# Substitutions in a minibinder against the flagellar synthesis regulator FleN

Target, bacterial FleN: MDQASALRRLSRGMSREPVREASSHSTKLRGLAVASGKGGVGKTNTVANLALALSRMGKKALVFDADMGLGNIHILLGLVPRYTLQHVISGERSMQEILIKGPGGIDVLPAGSGARQYNDLNGEEMLILKTELEVLEEKYDYVLFDIGAGISNNVMYFCSAVEDTAIITSTEPTSFADAYAVMKVLSKEYDKREFKLIVNSVRKAGEGQEVYNRLSQVSDRFGLNIRIDYLGHIFADKSVPDAVRKQRLFTDIYPTSEASICIHNIAKTLIQTLSPSDIEWGRIFA

Starting binder: RRRRRRRRRLSRRERREARREALRAFVRANILSFFEKRGGDDDDLEEEIDELVDLAVDLDEDFEED

Predicted structure:
């Protein structure tokens, strides 16, 4: 299965090999791996709403459902994908063939559910996904990877492969501790030195800053040698679970809610901070 | 002489301390389980975890007081 699927993928890939000009131009695609240590912190919802905010700011945004064994972006959006990233890995479909439209002009690369064999992707499977995504590079300004929770091999591969990583946490003590643990593993084992932080479900703005300050303090205390950039907070807002129950994005149906304003502000910051230096060519993969 | 006179109601301070200890144990168990999925602990990791847990619980208490 694995080797035969890889060979069929290569055969199809060769007939669709991308034609790229010299990469001396500024890159057009910026990737952000969005991870959390703890499940249930609102990561997928945050990713999807950020993508919509970027789209409304005139950017071409793609959401990559990187939770390959249990994808749920399509459930959040009320979409029924015919094909998923698992079909790309198997060689049955190209990544362009599985794209589906989300709200507000965002595109989505859906993962299937119940495919246990893809809970732990190997290097060849990761290379297939990378190669296929590079074919789409010119179509988008931003790719947001919705990473699974925890520190599985998939989480580590995506976070280490994508140039920028954002951690979503909350004010809950286990979420705080798990966020530190993810950054520790990525820094010590994969040499990741820079992280962005979003603090979800705060009661007031000061709570987000305090979580950021304490994570920075503990990372310094234990010598992780990392930089954490605070992207912002998202207020606890009843519009958020209400939109989820409706399978709609809260930035779409409640655009003036406090949470939606928070998402807008984070999206503005992302546009400013995801740009590479003028000297270095940005890629979705480092 | 009656056991009920020895079973006084917990003070506000005692309830806070009990909650802190329960939360500490819960957070610690969670983070230990998190690292066990990667195949065991470093010898120094346990001390690091204890300090991390204390900071997480302190942060939670600070938010409760606001």
């Amino acid at each position: 299965m694995d080797q035969a699927s890889a060979l069929r993928r290569l055969s199809r890939g060769m007939s669709r090999e991308p034609v790229r000009e010299a990469s001396s131009h500024s890159t057009k695609l910026r990737g952000l791996a969005v991870a959390s240590g703890k499940g249930g912190v609102g990561k997928t919802n945050t990713v999807a709403n950020l993508a919509l905010a970027l789209s409304r700011m005139g950017k071409k945004a793609l959401v990559f459902d990187a939770d390959m064994g249990l994808g749920n972006i399509h459930i959040l959006l009320g979409l029924v994908p015919r094909y998923t990233l698992q079909h790309v890995i198997s060689g049955e479909r190209s990544m362009q063939e599985i794209l589906i439209k989300g709200p507000g002009g965002i595109d989505v690369l859906p993962a299937g559910s119940g495919a246990r064999q893809y809970n732990d992707l190997n290097g060849e499977e990761m290379l297939i996904l990378k190669t296929e995504l590079e074919v789409l590079e010119e179509k988008y300004d931003y790719v947001l990877f919705d990473i699974g929770a925890g520190i599985s091999n998939n989480v580590m591969y995506f976070c280490s492969a994508v140039e920028d990583t954002a951690i979503i946490t909350s004010t809950e003590p286990t979420s705080f501790a798990d966020a530190y643990a993810v950054m520790k593993v990525l820094s010590k084992e994969y040499d990741k030195r820079e992280f962005k932080l979003i603090v979800n479900s705060v009661r007031k703005a000061g709570e987000g800053q305090e979580v950021y300050n304490r994570l920075s303090q503990v990372s310094d205390r234990f010598g992780l040698n990392i930089r954490i950039d605070y992207l912002g907070h998202i207020f606890a807002d009843k519009s958020v679970p209400d939109a989820v129950r409706k399978q709609r994005l809260f930035t779409d149906i409640y655009p003036t809610s406090e949470a939606s304003i928070c998402i807008h502000n984070i999206a503005k910051t992302l546009i400013q901070t995801l740009s590479p230096s003028d000297i270095e060519w940005g890629r979705i993969f480092a | 002489r009656r056991r009920r006179r020895r079973r006084r109601r917990l003070s506000r301070r005692e309830r806070r301390e009990a909650r802190r200890e329960a939360l500490r144990a819960f957070v610690r168990a969670n983070i230990l389980s998190f690292f066990e999925k990667r195949g065991g602990d470093d010898d120094d990791l346990e001390e690091e975890i204890d300090e991390l847990v204390d900071l997480a619980v302190d942060l939670d208490e600070d938010f409760e007081e606001d």

All structures and binding outcomes described here came from computation, and none was measured.

## Helices 2 and 3 of the binder

The first mutant was F34M/D62L. F34, in helix 2, lay against FleN's G37, G150, I151, D178, A181 and V182. D62, in helix 3, formed a salt bridge with the target's R214 but sat near the like charge of its E210. The F34M/D62L variant was predicted to gain affinity, and it became the current lead. M34 kept the same neighbors except V182, while L62 gave up the salt bridge and rested against E210. Relief of charge repulsion may have helped, as may methionine's flexibility, but neither substitution was tested alone.

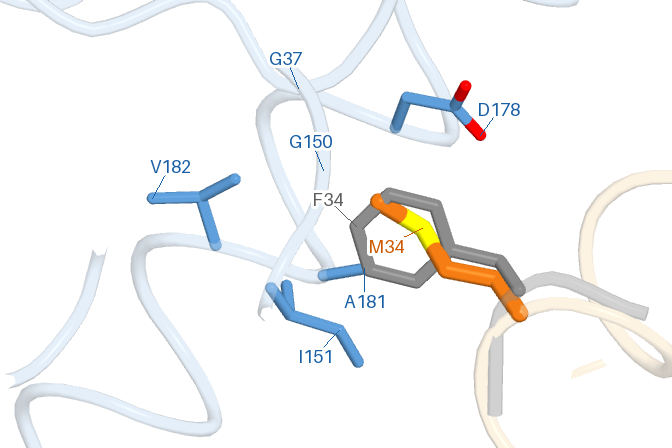
F34M beside FleN's G37, G150, I151, D178, A181 and V182, with the old side chain gray, the new one orange and target residues blue. In every panel, a dashed line is a polar contact in that particular model; the discussion ignores those that don't recur across predictions.

E48F/L55F changed helix 3. E48 hydrogen-bonded to FleN's Y180, formed a salt bridge with K184 and leaned on F222, while L55 touched the target's F176, R214 and V218. With E48F/L55F in place, the modelled binder appeared to underperform the current lead by a wide margin. No reliable binding arrangement emerged. Phenylalanine cannot make the polar bonds of E48, and the added rings may have crowded the interface.

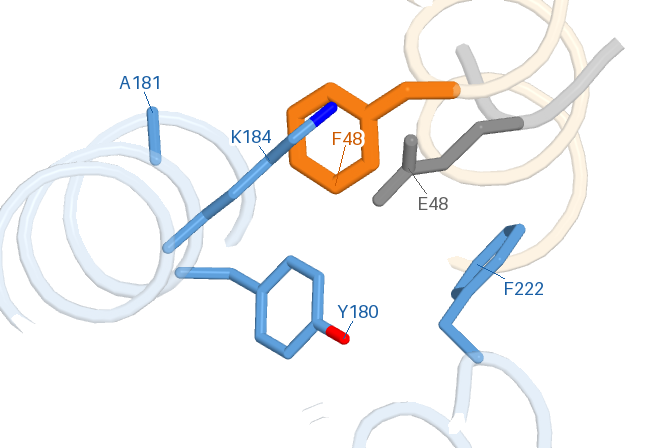
E48F with FleN's Y180, A181, K184 and F222.

F35L/E36V/G39F altered helix 2, where F35 touched FleN's A181 and K184 and neither E36 nor G39 had a lasting partner. As a result of these substitutions, predicted affinity increased, and all three were carried forward. L35 kept the old contacts, V36 stayed clear of the target, and F39 spread across FleN's K184, V185, K188 and E189. Nearby, the binder's I31 reached A181 and its R38 settled against E189, though N30 and M34 lost some packing. The new ring plausibly helped by covering valine and the hydrocarbon stems of the charged residues, but its share was not isolated.

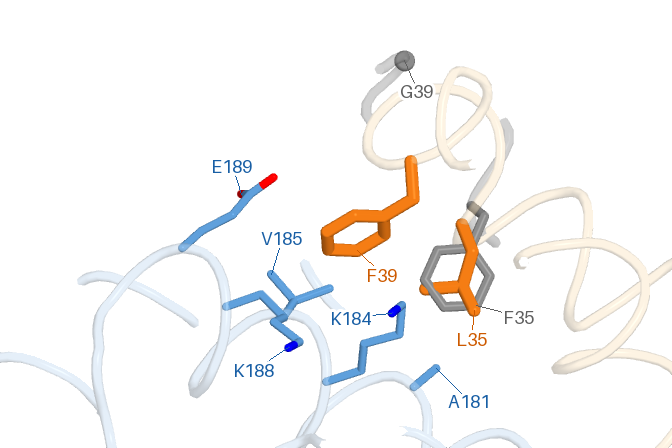
F35L and G39F with FleN's A181, K184, V185, K188 and E189.

L35N/E48D/E51G spanned both helices. L35 rested on FleN's A181 and K184, E48 bonded to Y180 and K184, and E51 lay against F222 while pairing with R221. The variant was predicted to lose a great deal of affinity, and its placement on FleN was uncertain. Each substitution offered a possible cause: asparagine is polar for a packing site, aspartate has less reach than glutamate, and glycine tends to destabilize helices.

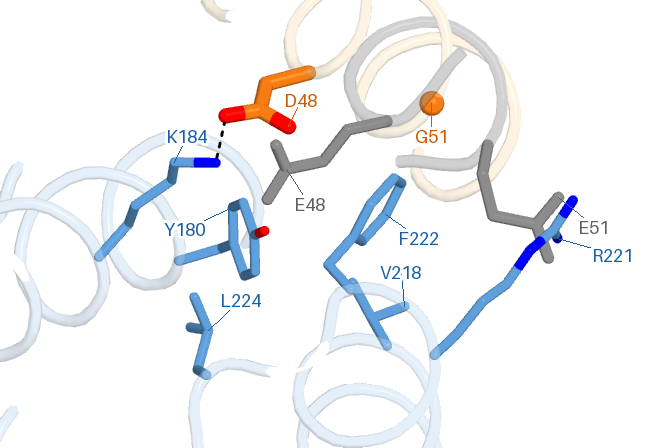
E48D and E51G with FleN's Y180, K184, V218, R221, F222 and L224.

## The surfaces around FleN's R214 and K184

D58E lengthened a helix 3 side chain that only grazed FleN's R214. With D58E in place, the binder appeared to match the current lead in the model, and the substitution was not kept. E58 did form a salt bridge with R214. Such pairs at an interface's edge often add little, probably because water already satisfies both charges.

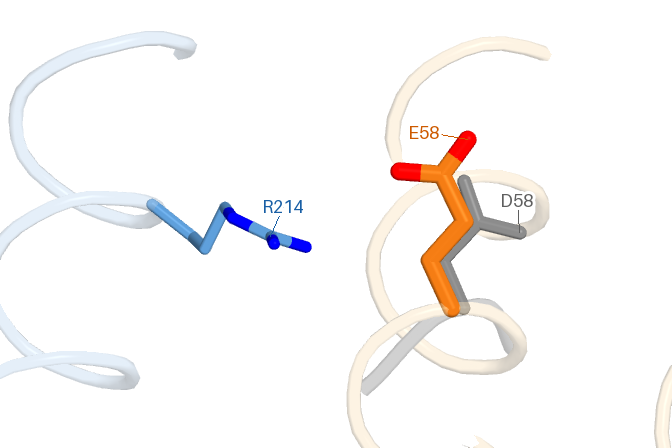
D58E with FleN's R214.

I31L/F39D returned to helix 2, where I31 touched FleN's A177 and A181 and F39 covered K184, V185, K188 and E189. As a result of I31L/F39D, predicted affinity decreased. L31 retained only A177, and D39 exchanged the ring's broad packing for a salt bridge with K184. The binder's R38 also lost its hydrogen bond to the target's I151 backbone, and its L52 drew away from F176 and A177. The new charge pair apparently could not offset these losses.

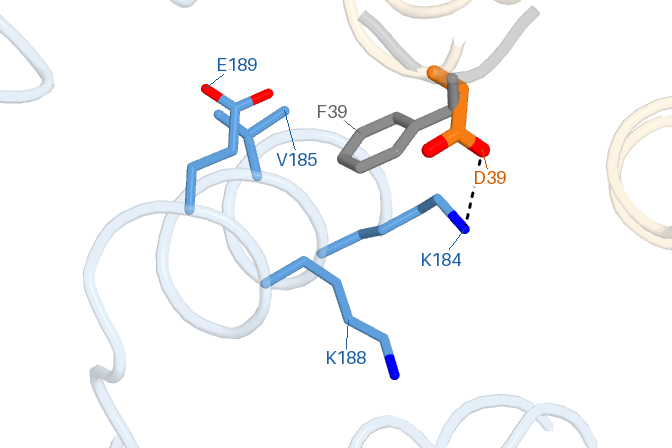
F39D with FleN's K184, V185, K188 and E189.

L35I/E48R changed two binder residues that met FleN's K184, with L35 also touching A181 and E48 also touching Y180 and F222. The variant was predicted to lose affinity sharply, and no dependable complex was obtained. Arginine would put a positive charge beside K184, a likely source of repulsion, although the branching of isoleucine could also have mattered.

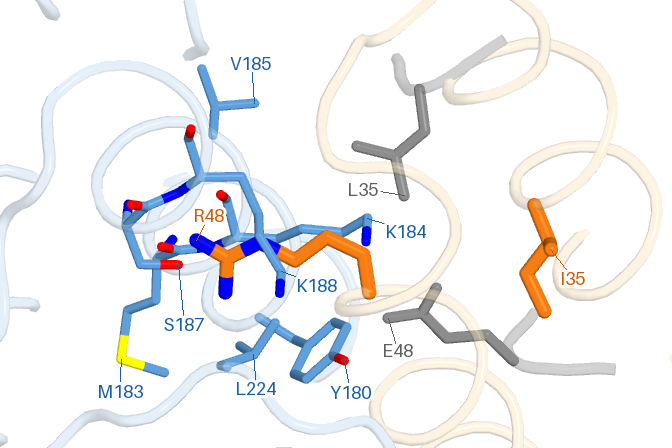
E48R and L35I, laid onto the earlier design's pose, with FleN's Y180, M183, K184, V185, S187, K188 and L224.

F39K was a single substitution of the ring lying over FleN's K184, V185, K188 and E189. With F39K in place, the modelled binder appeared to fall far short of the current lead. K39 found no steady partner, and the binder's L35 lost K184, although its M34 and R38 gained packing on G37 and I151, respectively. This comparison isolated position 39. The patch seemed to favor a broad nonpolar cover, and its lysines may also have repelled the new charge.

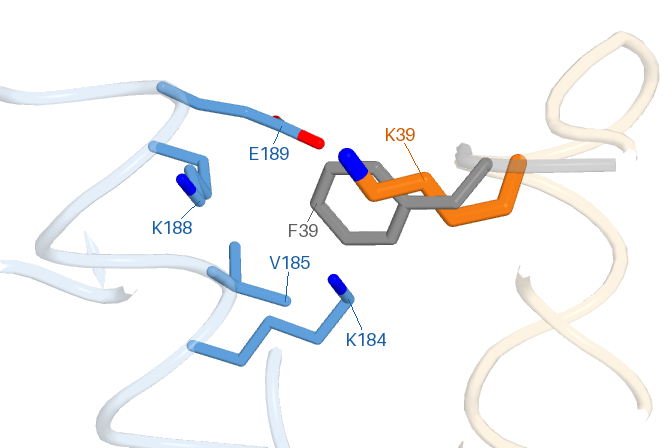
F39K with FleN's K184, V185, K188 and E189.

## Contacts near FleN's F176 and D178

D42S/L55V paired a loop residue that did not engage the target with a helix 3 residue resting on FleN's F176 and V218. As a result of D42S/L55V, predicted affinity increased, and this mutant became the current lead. S42 remained uninvolved, while V55 kept both contacts and also touched R214. The binder's M34 and R38 lost packing on D178 and E189, respectively. A compact side chain may have seated helix 3 better, or serine may have suited the loop; the contacts did not settle the matter.

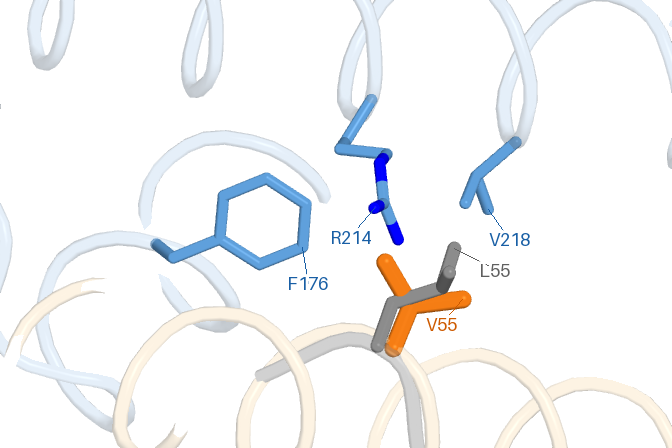
L55V with FleN's F176, R214 and V218.

In N30R/D54Q, N30 of helix 2 had been hydrogen-bonded to FleN's D178, and D54 of helix 3 had no regular partner. The variant was predicted to lose affinity. R30 formed a salt bridge with D178 and packed against it and T174, the binder's M34 regained D178, and Q54 stayed free. These added contacts did not explain the decline, though partly burying a large charged group can cost more than its salt bridge returns.

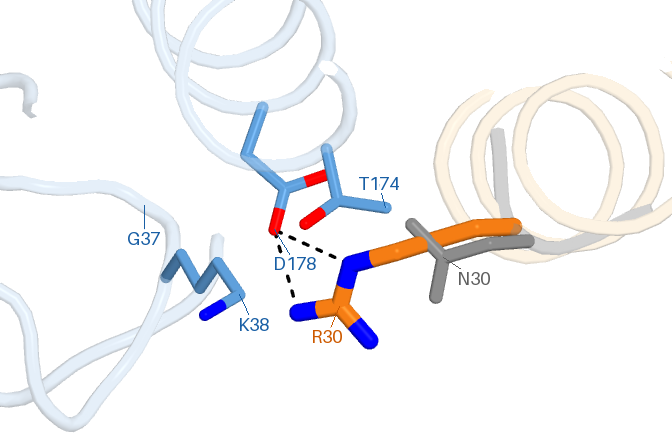
N30R with FleN's G37, K38, T174 and D178.

F39A/L59I replaced the ring over FleN's K184, V185, K188 and E189, along with a helix 3 leucine touching F176, E210 and R214. With both in place, the binder appeared to underperform the current lead severely in the model. A39 merely brushed K184 and E189, and I59 touched V211 and R214 but left F176 and E210. Other helix 3 contacts shifted too: the binder's F63 lost FleN's T171 and its backbone hydrogen bond to R203, while gaining K204. Removing the ring probably hurt, consistent with F39K, and isoleucine may have displaced the helix.

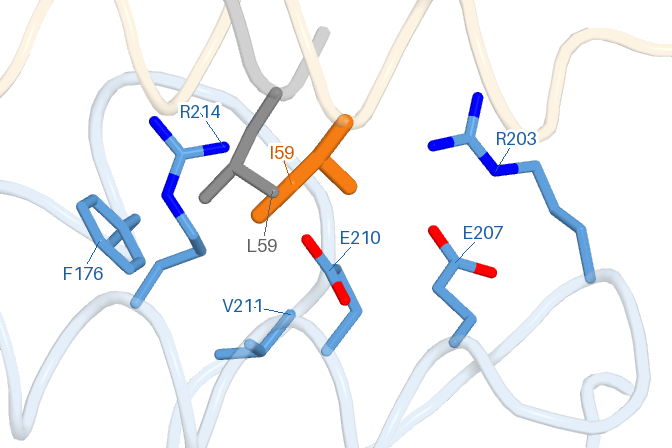
L59I with FleN's F176, R203, E207, E210, V211 and R214.

## Helix 3 beside FleN's Y180 and F222

E47D shortened a binder side chain that scarcely reached FleN's F222. After E47D, predicted affinity held, and the current lead stayed. D47 made no lasting contact, while the binder's V27 picked up the target's T174. The original touch had probably been worth little.

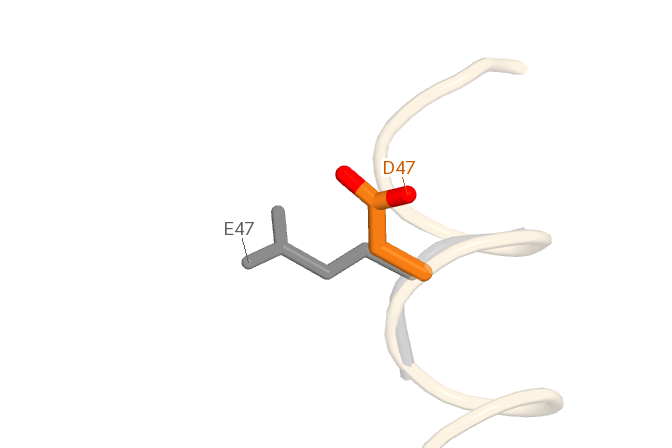
E47D, with no target residue near enough to be drawn.

V27N/L52W changed V27 in helix 2, which sat on FleN's P173, and L52 in helix 3, which lay against F176, A177 and Y180. The variant was predicted to lose much of its affinity, and it could not be placed on the target with confidence. Tryptophan may have been too large for the site, and asparagine is a poor partner for a nonpolar proline ring. Either could have been responsible.

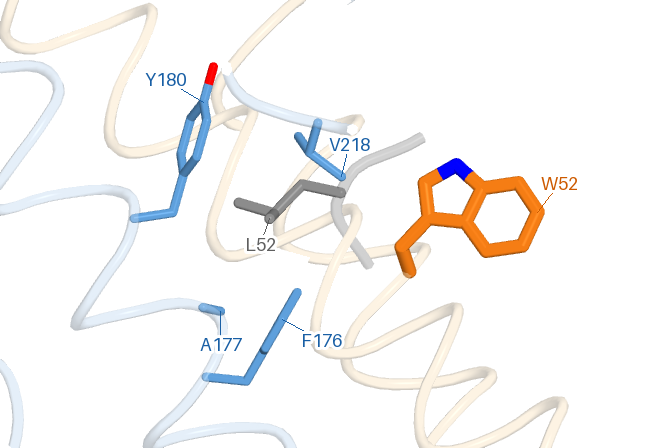
L52W, laid onto the earlier design's pose, with FleN's F176, A177, Y180 and V218.

E47A/E61D/E65D altered three helix 3 glutamates, of which only E47 even grazed the target, at F222. With these in place, the modelled binder appeared to match the current lead, and they were set aside. None of the new side chains engaged FleN, suggesting that these positions contributed little.

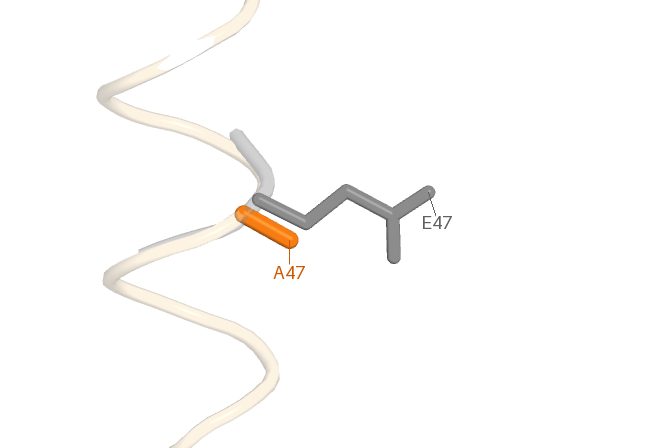
E47A, with no target residue close enough to appear.

L52V trimmed the binder leucine lying against FleN's F176, A177 and Y180. As a result of L52V, predicted affinity increased, and the substitution was retained. V52 kept A177 and Y180 but left F176. In helix 2, the binder's V27 gained T174, M34 regained D178, and R38 packed on E189 again. The smaller side chain may have let helix 2 settle closer, which would also fit the poor showing of the tryptophan mutant.

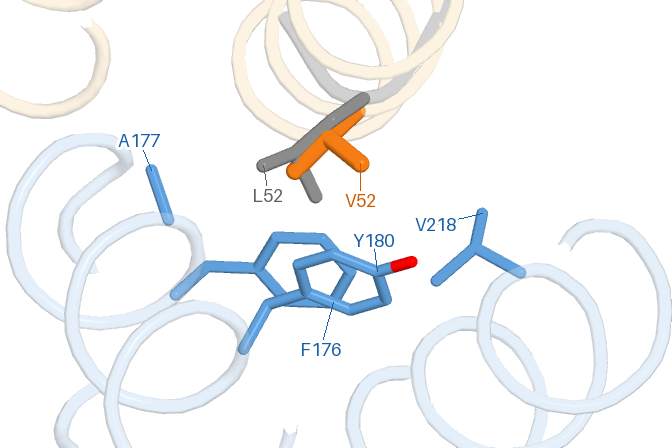
L52V with FleN's F176, A177, Y180 and V218.

R4K/E51A combined a helix 1 residue that did not engage the target with E51, which packed on FleN's R221 and F222 and formed a salt bridge with R221. The variant was predicted to keep the affinity of the current lead, and it was not adopted. K4 made no steady contact, and A51 touched only F222. The salt bridge thus seemed dispensable, making its loss an unlikely explanation for the earlier L35N/E48D/E51G result.

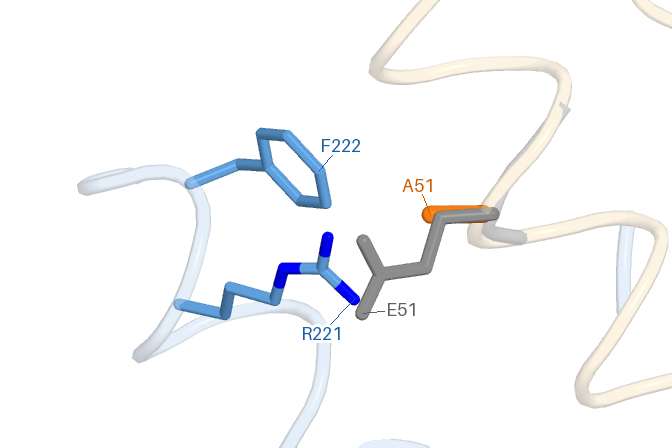
E51A with FleN's R221 and F222.

## What FleN wants from a binder

The best design overall carried F34M/F35L/E36V/G39F/D42S/L52V/L55V/D62L. It was predicted to bind far better than the starting binder, with a confidently modelled interface.

Final binder: RRRRRRRRRLSRRERREARREALRAFVRANILSMLVKRFGDSDDLEEEIDEVVDVAVDLDELFEED

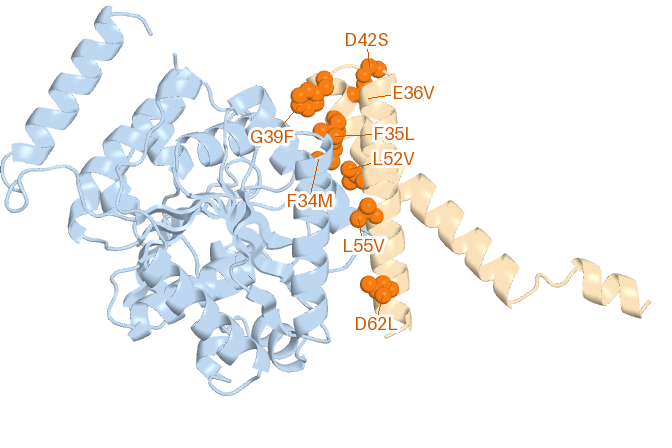
The whole final complex, with FleN pale blue, the binder pale orange and the side chains that differ from the start as orange spheres.

On helix 2, the predictions favored a nonpolar face of V27, I31, M34 and L35 along FleN's P173, A177 and A181, followed by F39 over the patch from K184 to E189. Lysine at 39 was strongly disfavored, and mutants carrying aspartate or alanine there also fell behind. The binder's N30 and R38 supplied polar bonds to the target's D178, I151 backbone and E189.

On helix 3, the predictions favored compact hydrophobic residues: valine at 52 against FleN's A177 and Y180 and, less certainly, valine at 55 beside F176 and leucine at 62 beside E210. L59 and F63 extended the packing to the target's V211 and T171. E48, bonded to FleN's Y180 and K184, looked worth preserving, since every mutant that replaced it lost a reliable pose, though each also carried other substitutions.

The predictions argued against large aromatics at binder positions 52 and 55, and against polar replacements at 27 and 35, although these too were seen only in combination. Positions 4, 47, 51, 58, 61 and 65 tolerated the conservative or alanine substitutions tried. No mutant that added a salt bridge improved predicted affinity, so the modelled target favored well-fitted nonpolar packing around the polar bonds already in place.